Scientist: A tryptophan on one helix stands out at this site. The target is a bacterial GST N-terminal domain-containing protein, and the binder is an antibody Fv.

The target sequence is: MSETQEVTVYSRNHCPYCDQVKKYLQTNNIEYVEKNVELNEAFAEELWNMGMQSVPVTVIGENKILGMNVTKFKQVLNL

The starting Fv is: VH: EVQLVQSGAEVKKPGSSVKVSCKASGGTFRKYAFSWVRQAPGQGLEWMGVILPAIGRTNYAQKFQGRVTITADESTSTAYMELSSLRSEDTAVYYCARTDGISGYTISWGQGTLVTVSS VL: NFMLTQPHSVSESPGKTVTISCTRSSGEFVYVPNQWYQQRPGSAPTTVIYEDNKRPSGVPDRFSGSIDSSSNSASLTISGLKTEDEADYYCQSVDDERNAWVFGGGTKLTVL

In silico complex, binder last:
């Protein structure tokens, strides 16, 4: 299910939880695309269309993970 | 400074509806989320729901699903909350809150609108 | 599906330090941003802490926030207490399954 899934992290500047998510993914050798919502308003609209109002949000296939939710990351990424 | 000004106090009978307005002045209306939070006398804060005016998306607390409708009018920079089938336990101060849509920071709160439900 | 539990009241003397706890109940532990609001009698709430430990402009640095993941809790610490700090304090987080706000029950701070 998750082996070749594209991973996207919606982030912003000065966001400790965003940093934790990126570090977690890097430590586990998970490649990801970062969409910083402060750099492009289109990224903010993508966030809002998911029903989210804060970052980080990590999108892995159909899964949308708010915050640094290690339990959900382990389940979705089979870690 | 951005201000949220709410409509005045209302007295309602059980079974009726109330619609509270929240007019935002200053700032860009469509870039924010607007939440409605109520507080019964002597009680804590209770979230009712939110609208994101830029895309028209709403989300309601399960307790209020089916009774609450939150809307927004960009042309007047006003958010609305309508609560139907009122009961005495709906007596509360109703607040609107403006939240940055990317950080979760609540920038400002309206002054509150007292809604009294009595027979 | 989760609750945020706060002590009903706390009290402390001017100049001292108080810590108000906010514990997330059972289920899955989720690290999401935590906010703190101050509400004086008869007034709307105001934000004193957002994103766990950040202060809005105008909030003095004697207000601080922290998270303890081992106890699944957040804390608001107010040092150098002043009588003007007497208020109700609410913690707030997000239910990530429902994308809904959850408030703690509130803590009445008395400065004696």
């Amino acid at each position: 299910m998750s082996e070749t899934q594209e991973v996207t992290v919606y982030s912003r500047n000065h966001c400790p939880y965003c940093d934790q998510v990126k570090k977690y993914l890097q430590t586990n050798n998970i490649e990801y695309v970062e969409k910083n919502v402060e750099l492009n308003e289109a990224f903010a609209e993508e966030l809002w269309n998911m029903g989210m109002q804060s970052v980080p949000v990590t999108v892995i296939g159909e899964n949308k993970i708010l915050g640094m939710n290690v339990t959900k990351f382990k389940q979705v990424l089979n870690l | 400074e951005v201000q949220l000004v709410q409509s005045g106090a209302e007295v309602k009978k059980p079974g009726s509806s109330v619609k509270v307005s929240c007019k935002a002045s200053g700032g860009t209306f469509r870039k924010y989320a607007f939440s409605w939070v109520r507080q019964a006398p002597g009680q804590g804060l209770e979230w009712m729901g939110v609208i994101l005016p830029a895309i028209g998306r709403t989300n309601y607390a399960q307790k209020f699903q089916g009774r609450v409708t939150i809307t927004a009018d960009e042309s007047t920079s006003t958010a609305y909350m309508e609560l139907s089938s009122l009961r005495s336990e709906d007596t509360a101060v109703y607040y609107c809150a403006r939240t940055d849509g990317i950080s979760g920071y609540t920038i400002s709160w309206g002054q509150g609108t007292l809604v009294t439900v009595s027979s | 599906n989760f609750m945020l539990t706060q002590p009903h009241s706390v009290s402390e003397s001017p100049g001292k330090t108080v810590t108000i706890s906010c514990t997330r109940s059972s289920g899955e532990f989720v690290y999401v941003p935590n906010q703190w609001y101050q509400q004086r009698p008869g007034s709307a709430p105001t934000t004193v802490i957002y994103e766990d430990n950040k202060r809005p402009s105008g909030v003095p640095d004697r207000f601080s926030g922290s998270i303890d993941s081992s106890s699944n809790s957040a804390s608001l610490t107010i040092s150098g207490l002043k009588t003007e700090d007497e208020a109700d304090y609410y913690c707030q987080s997000v239910d990530d399954e429902r994308n809904a706000w959850v408030f703690g029950g509130g803590t009445k701070l008395t400065v004696l």

How does the antibody meet that tryptophan?

Colleague: The heavy chain, HC, reaches target Trp48 with CDR-H2 and CDR-H3, while the light chain, LC, lies across target Tyr17 and Leu66. Numbering runs sequentially along each chain, without an antibody scheme. All structures and binding outcomes here are computed, and none has been measured.

Scientist: The first step is LC Glu51Ser, in CDR-L2, where the glutamate forms a salt bridge with target Arg12. How does it compare with the parent sequence, our best so far?

Colleague: It is predicted to bind worse. The variant cannot be placed reliably on the target, so its contacts are unknown, but losing the charge pair is a likely cause.

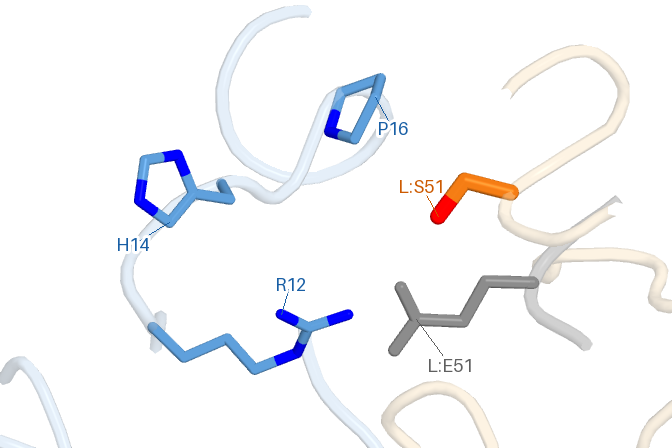
LC Glu51Ser near target Arg12, His14 and Pro16, with the old side chain gray, the new one orange and target residues blue. The close-ups each come from a single predicted structure, whose polar contacts are dashed; a bond that most other predictions lack is treated as absent in the text.

Scientist: What about HC Gly101Leu in CDR-H3? The glycine's backbone hydrogen-bonds to target Trp48.

Colleague: That is predicted to be neutral, so glycine stays. Leucine rests against Trp48 and LC Asn99 gains a hydrogen bond to target Gln53, but the bond to Trp48 goes, as does a backbone bond between HC Ile102 and target Val55. The gains and losses may cancel.

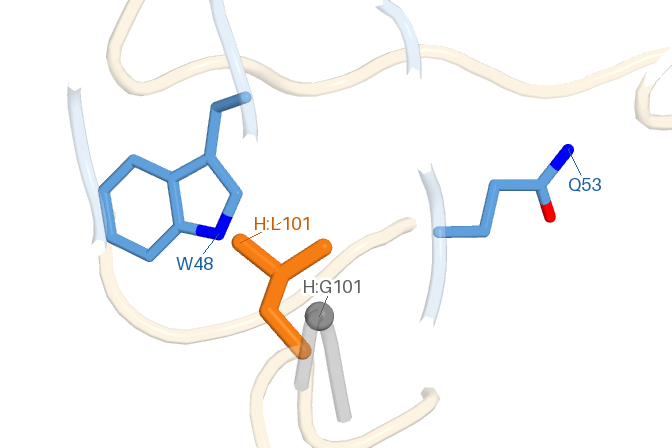
HC Gly101Leu with target Trp48 and Gln53.

Scientist: In CDR-L2, LC Asp52 lies against target Tyr17 and hydrogen-bonds to it. What does Asp52Asn do?

Colleague: Predicted affinity is lower, with no trustworthy pose to inspect. Asparagine keeps the size but drops the charge, so perhaps the tyrosine hydroxyl prefers a carboxylate, the stronger acceptor.

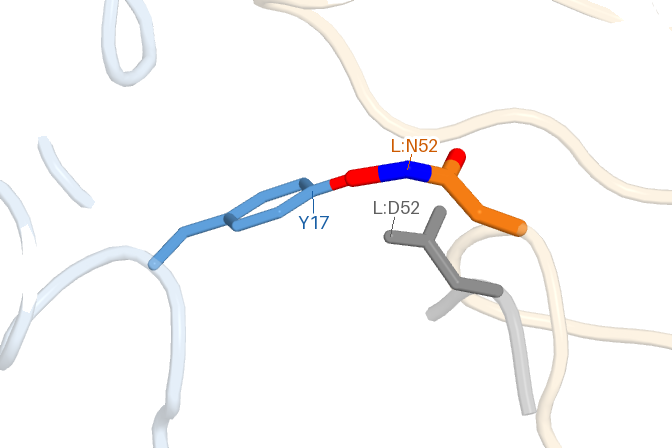
LC Asp52Asn beside target Tyr17.

Scientist: And HC Gly101Ala, back at the glycine bonded to target Trp48?

Colleague: Predicted binding is about the same, and the edit is not kept. Alanine preserves that bond and adds contact with the ring, possibly offset by losing the backbone bond between HC Ile102 and target Val55.

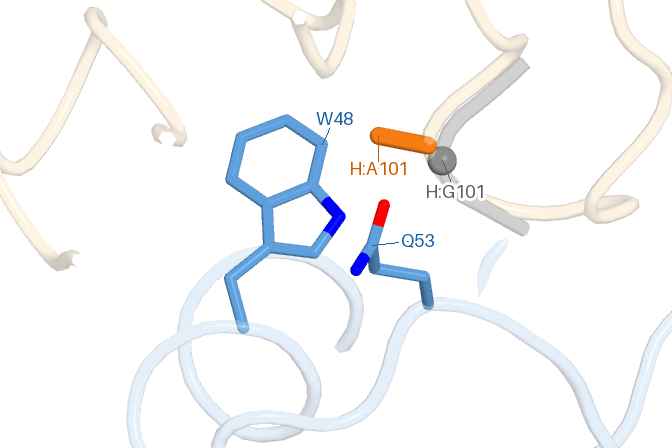
HC Gly101Ala with target Trp48 and Gln53.

Scientist: HC Arg57, in CDR-H2, hydrogen-bonds to the backbone of target Asn49 and touches target Gly51. How does Arg57Leu fare?

Colleague: The modelled interface deteriorates. Leucine only grazes target Trp48 and Gly51. This helix end probably suits a long hydrogen-bond donor, and leucine's side chain can donate nothing.

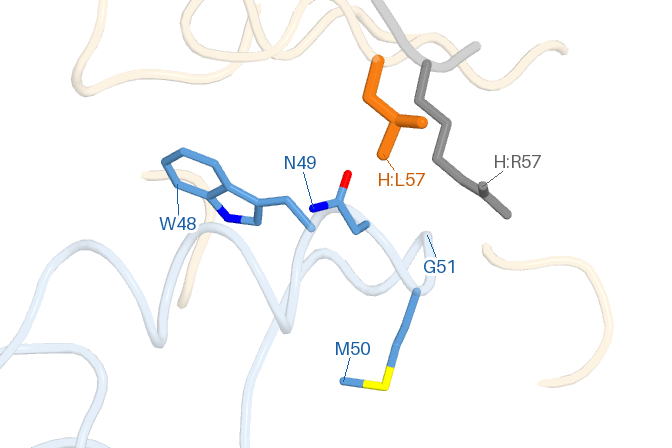
HC Arg57Leu beside target Trp48, Asn49, Met50 and Gly51.

Scientist: Suppose the glycine bonded to target Trp48 takes a charge, with HC Gly101Arg?

Colleague: Predicted affinity hardly moves, so the parent sequence stands. Arginine keeps the backbone bond, lies against Trp48 and forms a salt bridge with target Glu41. Nearby, HC Ala33 gains contact with Trp48 while HC Ala54 loses it. The salt bridge may only repay the cost of ordering and desolvating a long side chain.

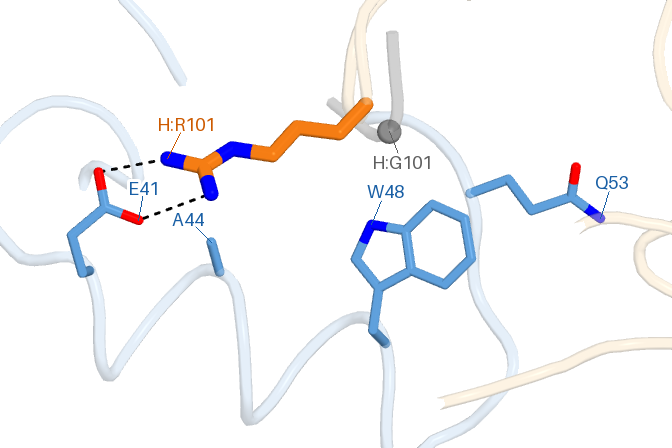
HC Gly101Arg among target Glu41, Ala44, Trp48 and Gln53.

Scientist: Next is LC Tyr31His in CDR-L1. The tyrosine touches target Tyr17 and Met68, and pairs backbone to backbone with Met68.

Colleague: The edit is predicted to be neutral and is set aside. Histidine keeps both interactions with Met68 and touches target Asn69 instead of Tyr17. The backbone pairing may matter more than which ring sits there.

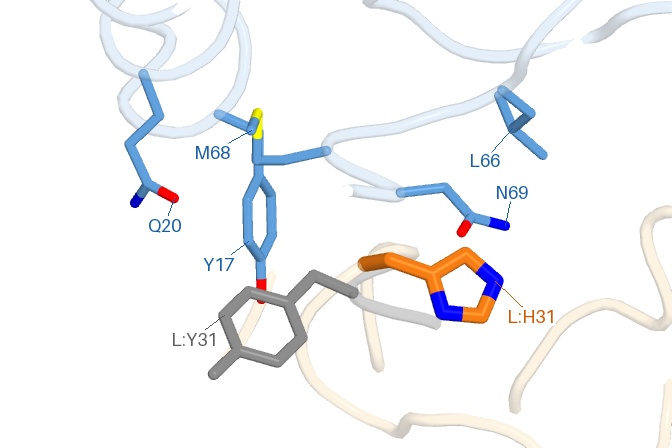
LC Tyr31His with target Tyr17, Met68 and Asn69.

Scientist: Its neighbour, LC Val30, sits against target Asn69. What happens with Val30Leu?

Colleague: Modelled binding is essentially unchanged, and valine stays. Leucine just brushes target Leu66 through Asn69. LC Tyr31 loses its backbone bond to target Met68, while LC Asn99 gains a bond to the backbone of target Gly51, which may compensate.

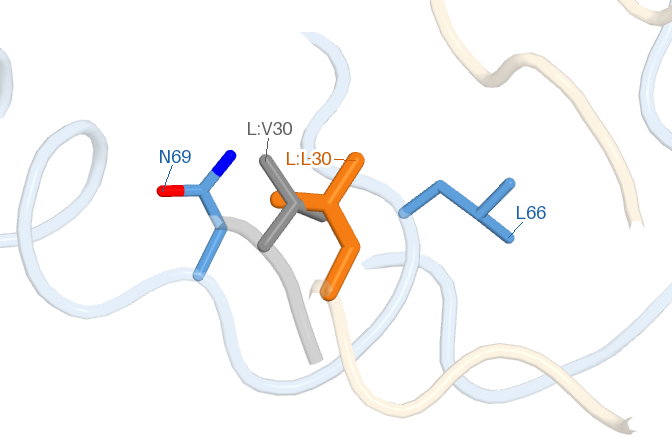
LC Val30Leu near target Leu66 and Asn69.

Scientist: In CDR-H2, HC Ile55 leans on target Trp48 and Asn49. What about Ile55Val?

Colleague: It is predicted to bind far better and becomes the parent sequence. Valine touches the same two residues, and the gains lie elsewhere. HC Ala33 meets target Gln53, HC Leu52 meets target Gly51, and HC Gly104 forms a backbone-to-backbone hydrogen bond with Gln53. Removing one carbon may let the heavy chain settle closer to that target loop.

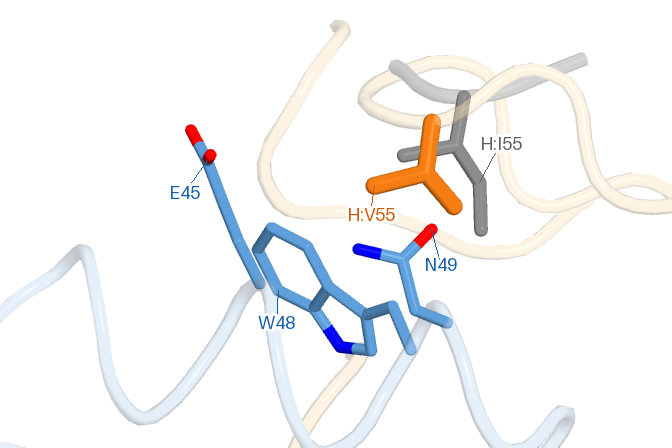
HC Ile55Val against target Glu45, Trp48 and Asn49.

Scientist: From that parent sequence, take LC Asp96His in CDR-L3. The aspartate touches target Leu66 and hydrogen-bonds to target Asn69.

Colleague: That is predicted to be deleterious. Histidine makes only glancing contact with both, and the bond between HC Gly104 and target Gln53 disappears. The ring probably cannot reproduce the short carboxylate's bonding geometry.

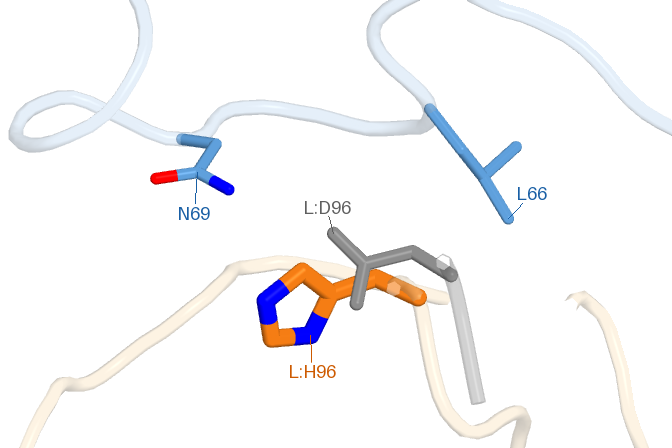
LC Asp96His with target Leu66 and Asn69.

Scientist: In the current parent sequence, HC Arg30 of CDR-H1 forms a salt bridge with target Glu45. What does Arg30Val give?

Colleague: Lower predicted affinity. Valine scarcely reaches target Trp48 and has no charge to offer the glutamate, which likely explains the drop.

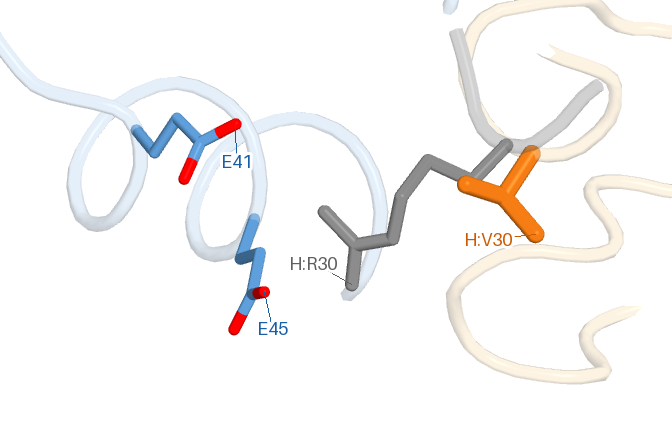
HC Arg30Val near target Glu41 and Glu45.

Scientist: And HC Arg30Leu, with a longer hydrophobe replacing that partner of target Glu45?

Colleague: It too is predicted to bind worse. Leucine merely skims target Trp48, while HC Leu52 loses contact with target Gly51, and HC Ile102 with target Glu38. Together, the two edits suggest that this acidic helix face wants both reach and positive charge.

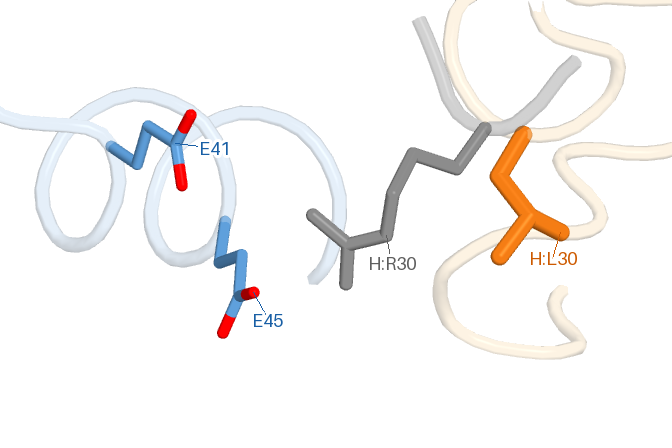
HC Arg30Leu near target Glu41 and Glu45.

Scientist: How about LC Asp96Phe, at the aspartate that contacts target Leu66 and Asn69?

Colleague: Here the modelled interface deteriorates. Phenylalanine lies against Leu66 but cannot keep the hydrogen bond to Asn69. Despite some new contacts elsewhere, LC Val94 leaves Leu66 and LC Glu28 loses a hydrogen bond to target Thr71. As with histidine, a ring seems a poor substitute for a small acceptor.

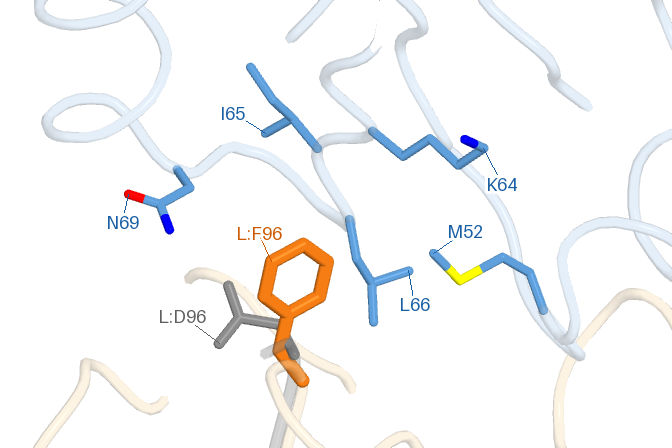
LC Asp96Phe among target Met52, Lys64, Ile65, Leu66 and Asn69.

Scientist: HC Val55 rests on target Trp48 and Asn49. What follows from Val55Thr?

Colleague: Predicted affinity is lower, so valine stays. Threonine touches the same pair, and farther off LC Val32 gains a hydrogen bond to target Tyr17 while LC Glu28 loses its bond to target Thr71. Those contacts don't clearly explain the result. Burying a hydroxyl beside the tryptophan may be costly.

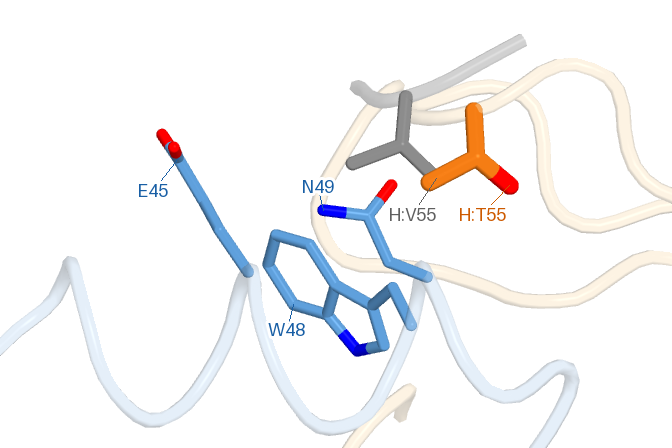
HC Val55Thr against target Glu45, Trp48 and Asn49.

Scientist: In CDR-L3, LC Asn99 now touches target Met52. How does Asn99Ile compare?

Colleague: It is predicted to be beneficial and joins HC Val55 in the parent sequence. Isoleucine also sits against Met52, and a hydrocarbon probably suits that nonpolar side chain better than an amide does. The gain comes although HC Ala33 parts from target Gln53, and LC Val94 from target Leu66.

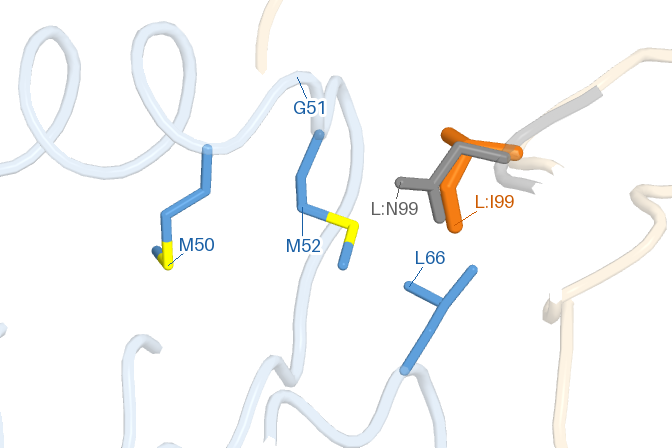
LC Asn99Ile with target Met50, Gly51, Met52 and Leu66.

Scientist: HC Ile102, in CDR-H3, contacts target Arg12, Val37 and Glu38, and its backbone pairs with that of target Val55. What about Ile102Trp?

Colleague: The variant is predicted to bind far worse. Tryptophan keeps Val37 but otherwise meets target Ala44 and Trp48. The Val55 pairing is gone, along with the bond between HC Gly104 and target Gln53. The bulky ring probably pushes CDR-H3 out of register with the target backbone.

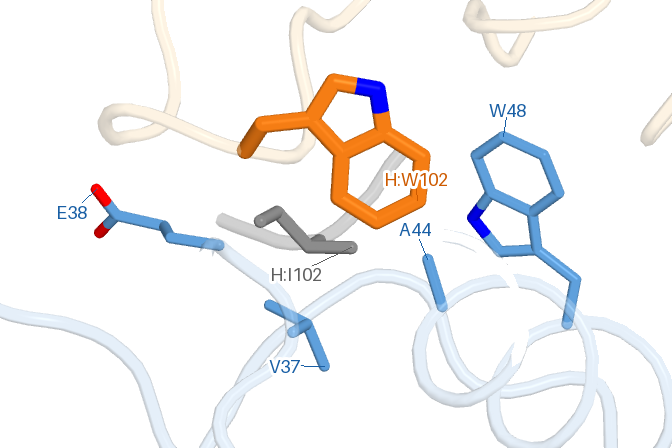
HC Ile102Trp, with the old binder laid onto the new pose, near target Val37, Glu38, Ala44 and Trp48.

Scientist: And HC Leu52Phe in CDR-H2? The leucine lies against target Trp48 and Gly51.

Colleague: The modelled interface improves, and the edit is carried forward. Phenylalanine keeps both contacts and extends to target Met52 and Gln53. HC Ile102 regains a backbone bond with Gln53, and LC Val94 returns to target Leu66. A flat ring seems to span the tryptophan and the adjoining loop more fully.

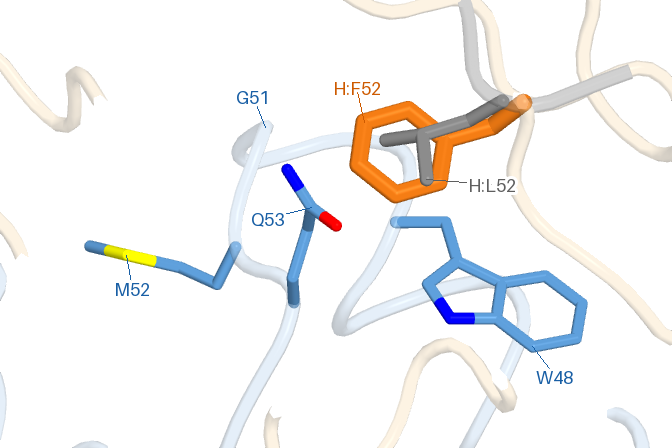
HC Leu52Phe against target Trp48, Gly51, Met52 and Gln53.

Scientist: Which design comes out ahead overall?

Colleague: The one combining HC Ile55Val, LC Asn99Ile and HC Leu52Phe. It is predicted to bind far better than the start, and its interface is modelled with confidence.

Its sequence is: VH: EVQLVQSGAEVKKPGSSVKVSCKASGGTFRKYAFSWVRQAPGQGLEWMGVIFPAVGRTNYAQKFQGRVTITADESTSTAYMELSSLRSEDTAVYYCARTDGISGYTISWGQGTLVTVSS VL: NFMLTQPHSVSESPGKTVTISCTRSSGEFVYVPNQWYQQRPGSAPTTVIYEDNKRPSGVPDRFSGSIDSSSNSASLTISGLKTEDEADYYCQSVDDERIAWVFGGGTKLTVL

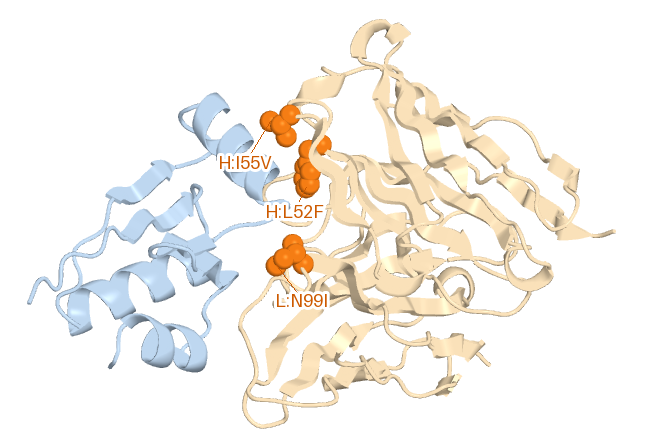
The whole final complex, with the target pale blue, the binder pale orange and side chains that differ from the start as orange spheres.

Scientist: So what does this target want from a binder?

Colleague: The predictions favor carefully sized nonpolar side chains around target Trp48 and the loop after it. That means valine at HC 55, phenylalanine at HC 52, and isoleucine at LC 99 against target Met52. They also favor keeping HC Ile102, whose backbone pairs with target Gln53 and Val55.

Around that core, they favor matched polar partners: HC Arg30 for target Glu41 and Glu45, HC Arg57 for the backbone of target Asn49, LC Glu51 for target Arg12, LC Asp52 for target Tyr17, and LC Asp96 for target Asn69. HC 101, LC 30 and LC 31 tolerate the edits tried without predicted gain, so an added contact alone is no guarantee of improvement.

The predictions argue against removing the charge from those polar partners, putting isoleucine or threonine at HC 55, and especially crowding HC 102 with tryptophan.